Substitutions in a nanobody against a LysR-type helix-turn-helix domain

The target is an HTH lysR-type domain-containing protein from Gammaproteobacteria.

Target sequence: MNKLRHMSLFAHIVESGSITAAAQSLDLSKSVVSQHLKSLEQDLGVTLLKRTTRRQSLTFAGKAFYEQCKVLNQTAQHAWHEAQ

Starting nanobody, numbered sequentially along the chain: QVQLQESGGGLVAAGGSLRLSCAASGNTRSINTMGWYRQAPGKERELVASITLSGITNYADSVKGRFTISRDNAKNTVYLAMASLKPEDTAVYYCAAIDISNLDPDERNPDAWDYWGQGTQVTVSS

Computed backbone of the complex, before any changes:
Amino acid sequence: MNKLRHMSLFAHIVESGSITAAAQSLDLSKSVVSQHLKSLEQDLGVTLLKRTTRRQSLTFAGKAFYEQCKVLNQTAQHAWHEAQ
Amino acid sequence: QVQLQESGGGLVAAGGSLRLSCAASGNTRSINTMGWYRQAPGKERELVASITLSGITNYADSVKGRFTISRDNAKNTVYLAMASLKPEDTAVYYCAAIDISNLDPDERNPDAWDYWGQGTQVTVSS
Repeated sequence: MNKLRHMSLFAHIVESGSITAAAQSLDLSKSVVSQHLKSLEQDLGVTLLKRTTRRQSLTFAGKAFYEQCKVLNQTAQHAWHEAQ
Repeated sequence: QVQLQESGGGLVAAGGSLRLSCAASGNTRSINTMGWYRQAPGKERELVASITLSGITNYADSVKGRFTISRDNAKNTVYLAMASLKPEDTAVYYCAAIDISNLDPDERNPDAWDYWGQGTQVTVSS
């Protein structure tokens, strides 16, 4: 189930506003987070982020994928709360 | 298509407190980071504080320990609680937001911010 973990991580990266901030919040190195992101893009066969000289941006596919990853995380959170 | 509306500005004595609010409307799903800039007369706009969707905050050195940024994601509203106010805090305070698609923005550069409010005046009297 590496795909679900990668999807959850992707949503966290987007919501943290940066790869660096996401890595810090997860107590992981920036390189580990970047490697997970590249692995996810490879598994999907699409580019989720594109780089410019000043910033990184979500591609159209990246925005669409984020919306589904967000739903996944929210569903998981609700399931935990409902079981308690 | 994002609109930001500030409120809560006004006149306050030095040492006093104020709480600013900024409500976002329109296409609020496209918002990640929200924050506050300020511009004193004759000075450039400067970042005061920012907060991401996940709750990660940054503060200008000049306001650390005195100002607190917070966010209610359900209401698409960001708040700036300002305590121990000084005359040097007198400025127009602007709410701003960064589009969800933009990662690793240079938050201290105003050009990195996609949406801006009209501003609210804060005046701290000595």

Every structure and outcome here is a computed prediction, not a laboratory measurement.

The first step is Ser54→Ala/Ser101→Ala. In the binder's CDR2 loop, Ser54 hydrogen-bonds to target Glu15 and Ser16; in CDR3, Ser101 rests against target Lys63 and bonds backbone to backbone with Leu58. The variant shows a predicted gain in affinity and becomes the baseline, the design on which further substitutions are made. The alanines keep the backbone-to-backbone bonds to Glu15 and Leu58, suggesting that the hydroxyls are dispensable, though neither substitution can be credited alone.

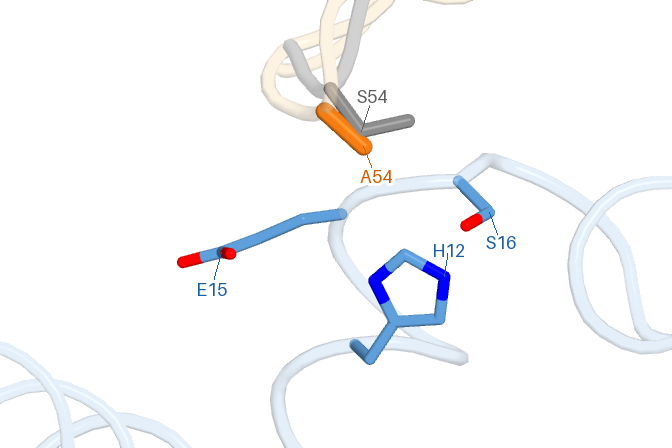
Ser54→Ala, with the old side chain in gray, the new one in orange, and target His12, Glu15 and Ser16 in blue. Dashes in these pictures mark polar contacts in a single prediction; a bond that most other predictions lack is treated as absent in the text.

Leu103→Met alters a CDR3 residue lying against target Gly17, Leu49 and Gln56. Afterward, the binder is predicted to bind far more tightly, and the substitution is kept. Methionine preserves a backbone bond to Gln56 and also reaches target Ile13, Val14, Ser18 and Leu58. Its longer, flexible chain probably fills this largely hydrophobic pocket better, even though binder Asp104 loses its hold on Gly17 and Ser18.

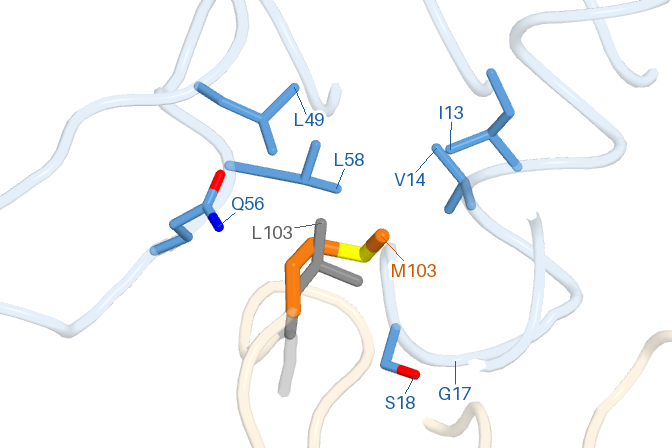
Leu103→Met among target Ile13, Val14, Leu49, Gln56 and Leu58.

Asn102→Gln/Met103→Ile changes that pocket residue and its neighbor, which only grazes target Gly17 and Gln56. With both in place, modelled binding is looser, so the baseline stands. Gln102 hydrogen-bonds to target Arg55, but Ile103 gives up Ile13, Gly17 and Ser18, so a shorter, branched chain may underfill the pocket.

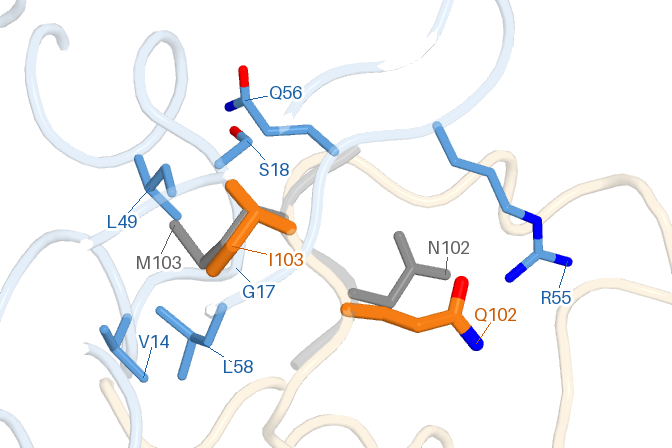
Asn102→Gln/Met103→Ile with target Val14, Leu49, Arg55, Gln56 and Leu58.

Thr52→Asn replaces a CDR2 residue that bonds to the backbone of target Glu15 and leans on Ser16. The result is a predicted loss in affinity, and threonine stays. Asparagine bonds to the backbone of both residues, but binder Leu53 loses its own bond to Glu15, hinting at a disturbed loop.

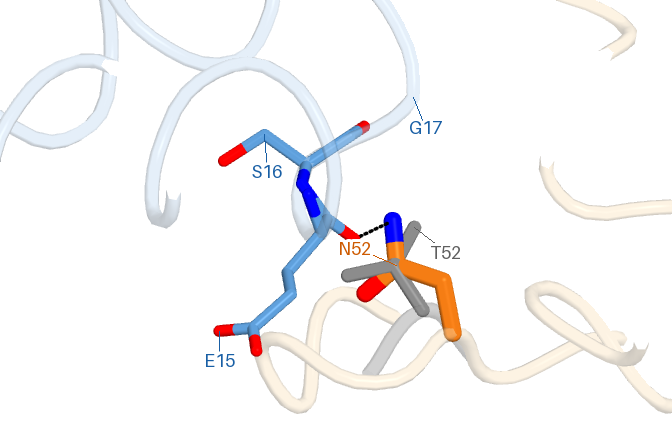
Thr52→Asn beside target Glu15, Ser16 and Gly17.

Ser30→Ile falls in CDR1, where serine brushes target Lys63. After this step the binder is expected to bind more loosely, and it is dropped. Isoleucine finds no stable partner. An exposed hydrophobic group may be costly, but the contacts offer no clear explanation.

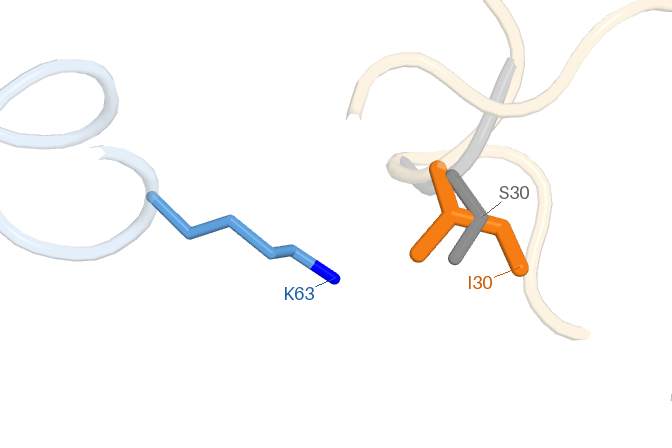
Ser30→Ile near target Lys63.

Asn102→Lys/Asp104→Gly/Pro105→Val changes CDR3 residues that only skim the target, around Gly17, Ser18 and Arg54 to Gln56. With these in place, the binder is predicted to bind more tightly, and all three join the baseline. Gly104 forms a backbone bond to target Gly17, Lys102 stays marginal, Val105 has no lasting contact, and Met103 loses touch with target Leu58. The loop may settle more easily, but the individual contributions cannot be separated.

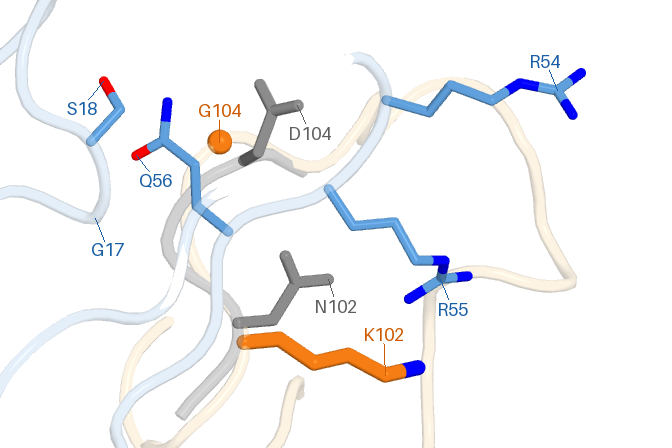
Asn102→Lys/Asp104→Gly with target Gly17, Ser18, Arg54, Arg55 and Gln56.

Thr52→Val swaps a hydroxyl for a methyl in the residue bonded to the backbone of target Glu15. Computed affinity falls, and the baseline holds. Valine sits against Glu15 and Ser16 without the hydrogen bond. Together with the asparagine result, this suggests the position needs both threonine's hydroxyl and its compact shape.

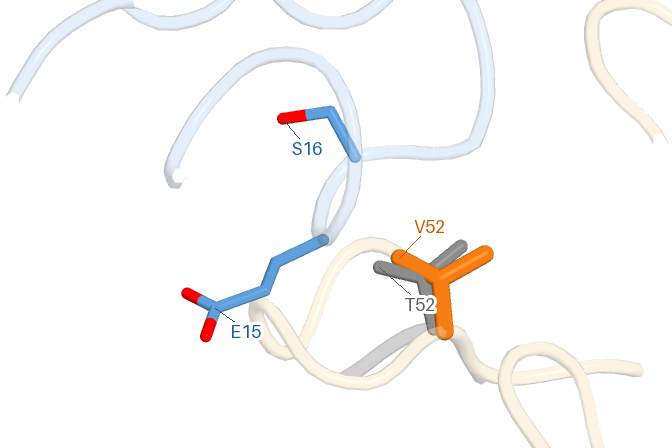
Thr52→Val beside target Glu15 and Ser16.

Leu53→His replaces a CDR2 residue that lies against target Glu15 and pairs with its backbone. Afterward, predicted binding is far looser, and leucine is retained. Histidine makes the same contacts, so they do not explain the loss.

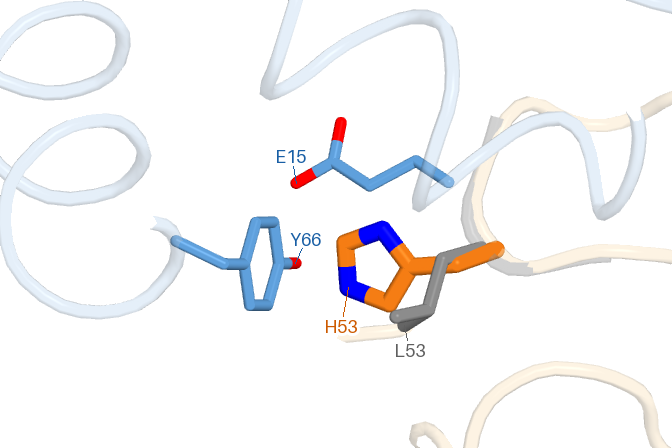
Leu53→His with target Glu15 and Tyr66.

Leu53→Met/Ile100→Val/Lys102→Tyr alters that leucine, the marginal lysine, and a CDR3 isoleucine resting on target Val14 and Tyr66. Carrying all three, the binder binds far more loosely in the model, and none is kept. Met53 holds Glu15 and Tyr102 meets target Arg55 and Ser57, but Val100 scarcely reaches its partners and Met103 no longer packs against Gln56. Lost hydrophobic contact at position 100 is one plausible cause.

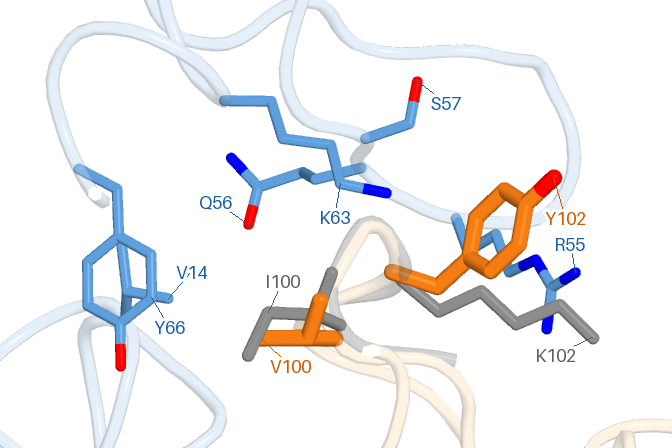
Ile100→Val/Lys102→Tyr with target Val14, Arg55, Ser57 and Tyr66.

Thr52→Ser/Ala54→Val/Ile100→Val combines changes facing target Glu15 and Ser16 with the same shortening over Val14 and Tyr66. The variant shows a large predicted loss in affinity and is set aside. Ser52 and Val54 lose their bonds to the Glu15 backbone, although Val54 now touches target His12 and Ser16, and Val100 loses Val14. Any of these could contribute.

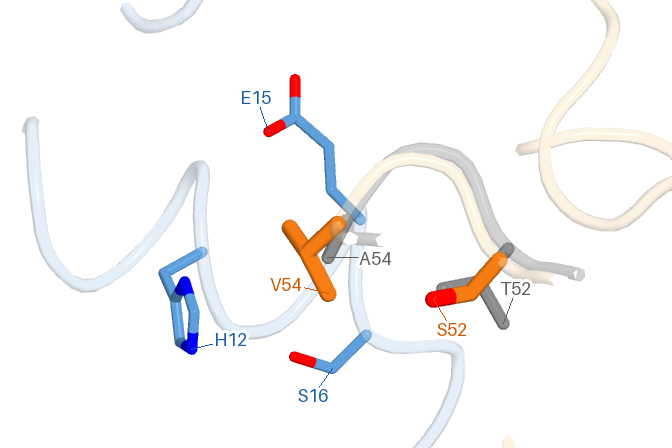
Thr52→Ser/Ala54→Val beside target His12, Glu15 and Ser16.

Leu53→Tyr puts an aromatic ring where leucine meets target Glu15. After it, the binder is expected to bind more loosely, so the baseline is unchanged. Tyrosine keeps the Glu15 contacts and adds target Lys70. Since histidine also fares poorly, a polar ring may suit this spot less well than leucine does.

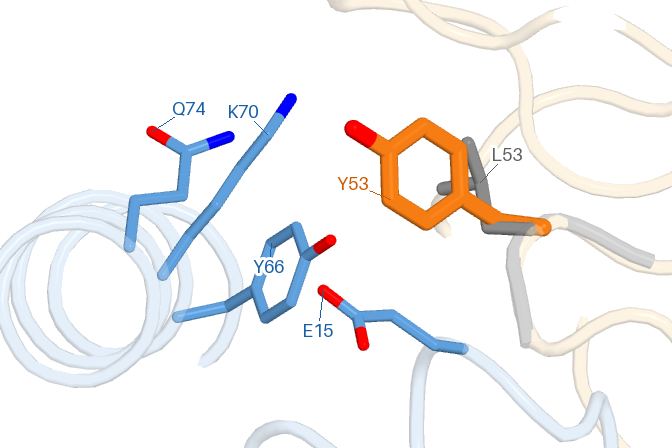
Leu53→Tyr with target Glu15, Tyr66, Lys70 and Gln74.

Leu53→Glu/Gly104→Met changes residues whose backbones bond to target Glu15 and Gly17, respectively. With the pair installed, predicted binding is far weaker, and both are discarded. The binder cannot be placed reliably, so repulsion between the new glutamate and Glu15 is only a guess.

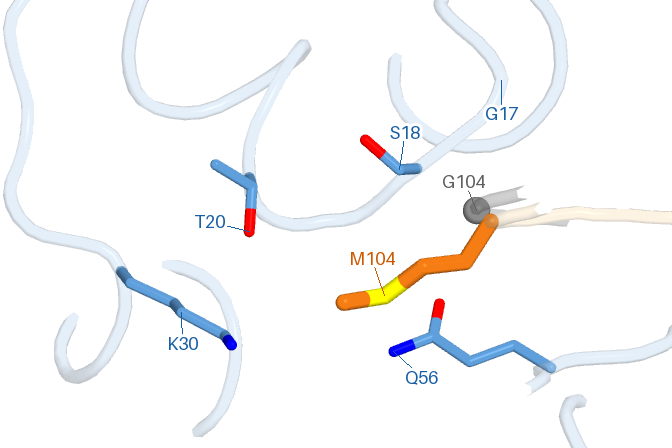
Gly104→Met with target Gly17, Ser18, Thr20, Lys30 and Gln56.

Arg29→Glu reverses a positive CDR1 charge lying close to the similarly charged target Lys70. Predicted affinity is about the same, and arginine stays. Glutamate merely grazes target Glu67, suggesting that charge at this position matters little.

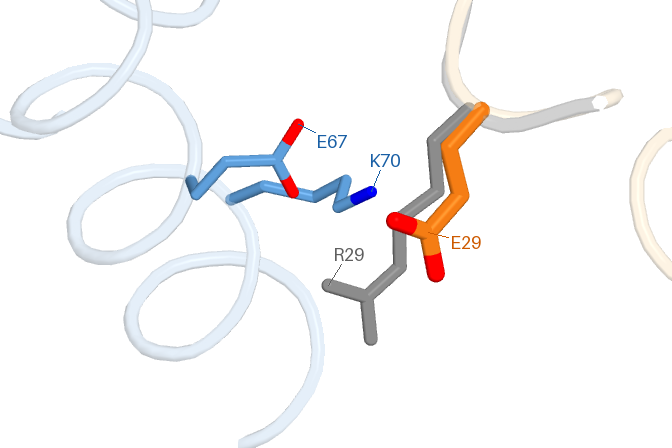
Arg29→Glu near target Glu67 and Lys70.

Asn32→Leu/Leu53→Arg/Gly104→Leu alters residues bonded to the target backbone at Val14, Glu15 and Gly17, respectively. Afterward, the binder is predicted to bind far more loosely, and the baseline stands. No dependable arrangement of the complex emerges. Leucine cannot reproduce the side-chain hydrogen bond of Asn32, which may be part of the reason.

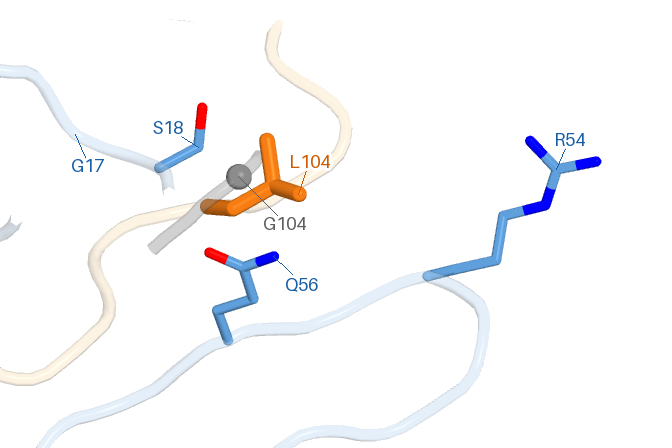
Gly104→Leu with target Gly17, Ser18, Arg54 and Gln56.

Ala54→Arg/Gly104→Leu enlarges small residues paired with the backbones of target Glu15 and Gly17. With both present, modelled binding is far looser, and neither is kept. Arg54 forms a salt bridge to Glu15 and a hydrogen bond to target His12, while Leu104 keeps the Gly17 bond. However, binder positions 52 and 54 lose their bonds to the Glu15 backbone, and the new side-chain contacts may be poor compensation.

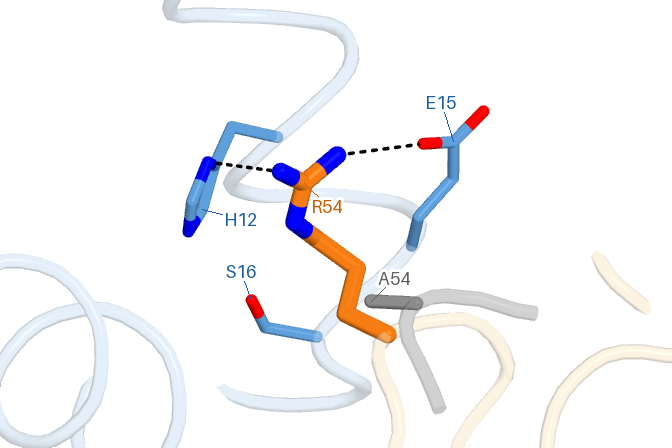
Ala54→Arg beside target His12, Glu15 and Ser16.

Arg29→Val/Thr52→Ile/Gly104→His replaces the arginine near target Lys70 and residues bonded to Glu15 and Gly17. The prediction is a large loss in affinity, and the variant is dropped. Its placement is too uncertain to read contacts from, though Ile52 lacks the hydroxyl that seemed useful earlier.

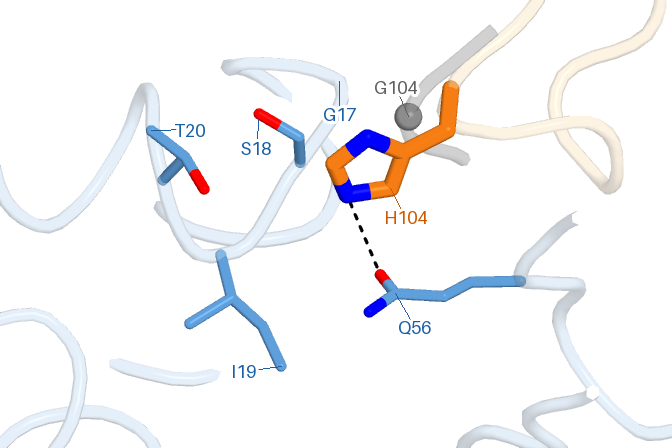
Gly104→His with target Gly17, Ser18, Ile19, Thr20 and Gln56.

Asn32→Thr shortens the CDR1 side chain that bonds to the backbone of target Val14. After this substitution, binding is expected to be looser, and asparagine remains. Threonine only brushes Val14, probably because its hydroxyl cannot reach as far as the amide.

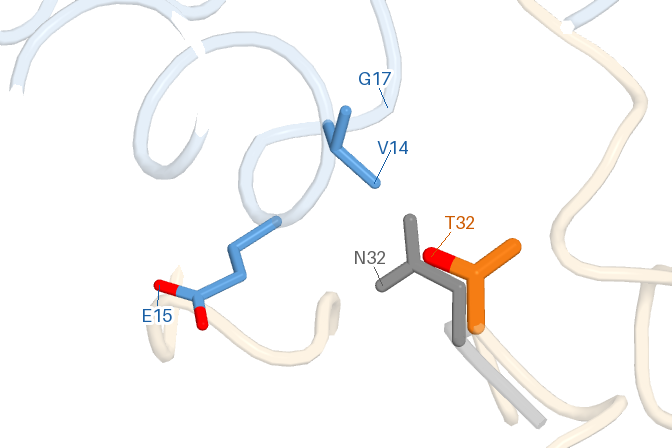
Asn32→Thr beside target Val14, Glu15 and Gly17.

Ala54→Tyr/Ala101→Gly/Gly104→Ala changes small residues with backbone bonds to target Glu15, Leu58 and Gly17. With these in place, the binder is predicted to bind far more loosely, and the baseline holds. The modelled complex is unreliable, so crowding by tyrosine and an altered CDR3 shape are only possibilities.

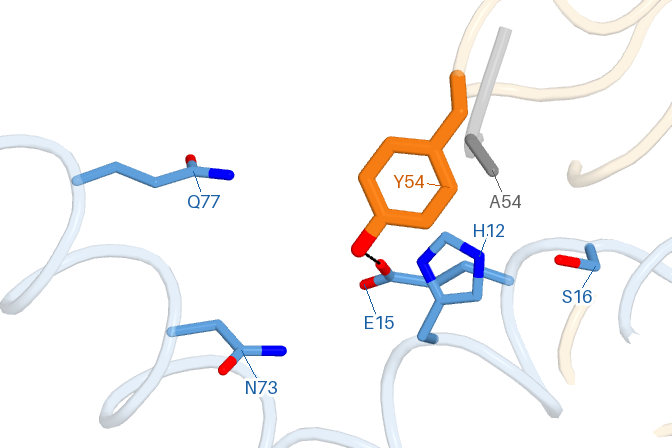
Ala54→Tyr with target His12, Glu15, Ser16, Asn73 and Gln77.

Ile56→Val/Met103→Trp/Gly104→Asn alters a CDR2 residue resting on target Ser16 and Ala21, the pocket methionine, and the glycine bonded to target Gly17. Computed affinity drops sharply, and the variant is not kept. The existing contacts persist, while Trp103 adds target Ile19 and Asn104 adds Ser18 and Gln56. These contacts do not account for the loss, though the added bulk may strain the loop.

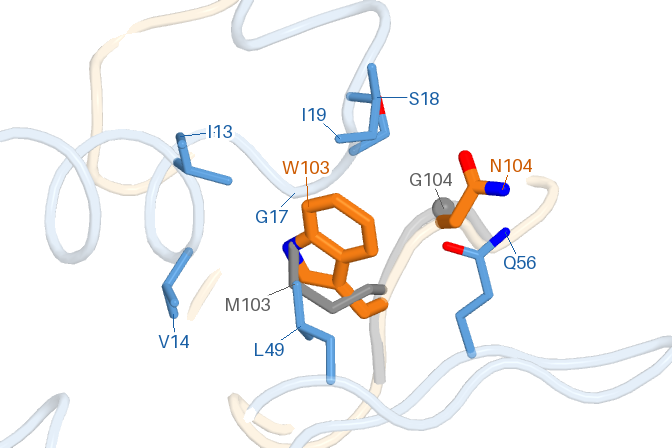
Met103→Trp/Gly104→Asn among target Ile13, Val14, Gly17, Ser18, Ile19, Leu49 and Gln56.

The best design overall carries Ser54→Ala/Ser101→Ala/Asn102→Lys/Leu103→Met/Asp104→Gly/Pro105→Val. It is predicted to bind far more tightly than the starting nanobody, and its interface is modelled with confidence.

Final sequence: QVQLQESGGGLVAAGGSLRLSCAASGNTRSINTMGWYRQAPGKERELVASITLAGITNYADSVKGRFTISRDNAKNTVYLAMASLKPEDTAVYYCAAIDIAKMGVDERNPDAWDYWGQGTQVTVSS

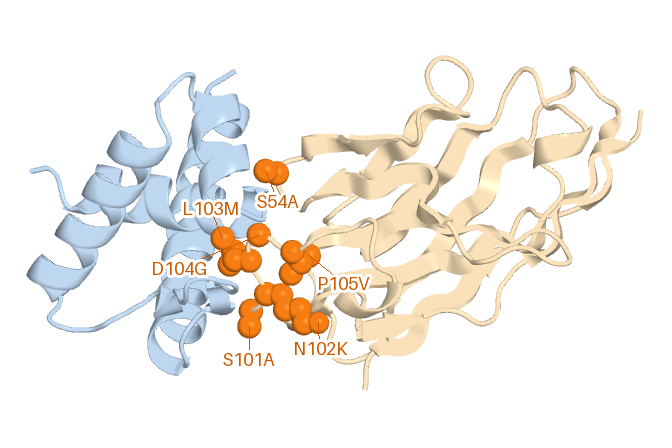
The whole final complex, with the target in pale blue, the binder in pale orange, and side chains that differ from the start as orange spheres.

The predictions favor a binder that hydrogen-bonds to this target's backbone, through Asn32 to target Val14, positions 52 to 54 to Glu15, and positions 101, 103 and 104 to Leu58, Gln56 and Gly17. The clearest single gain comes from methionine at 103, long and unbranched, in the pocket lined by target Ile13, Val14 and Leu49. Single substitutions also support asparagine at 32, threonine at 52 and leucine at 53. Less certainly, because the evidence comes from combined changes, the predictions favor alanine at 54 and 101, glycine at 104, and isoleucine at 100 against target Val14 and Tyr66.

They disfavor polar rings at binder position 53, isoleucine at 30 and, tentatively, bulk at 54 or 104. Extra contacts alone do not mean better predicted affinity: the variants that gain side-chain contacts while giving up bonds to the backbone of target Glu15 all fare worse, so those bonds are worth protecting, especially the ones made backbone to backbone.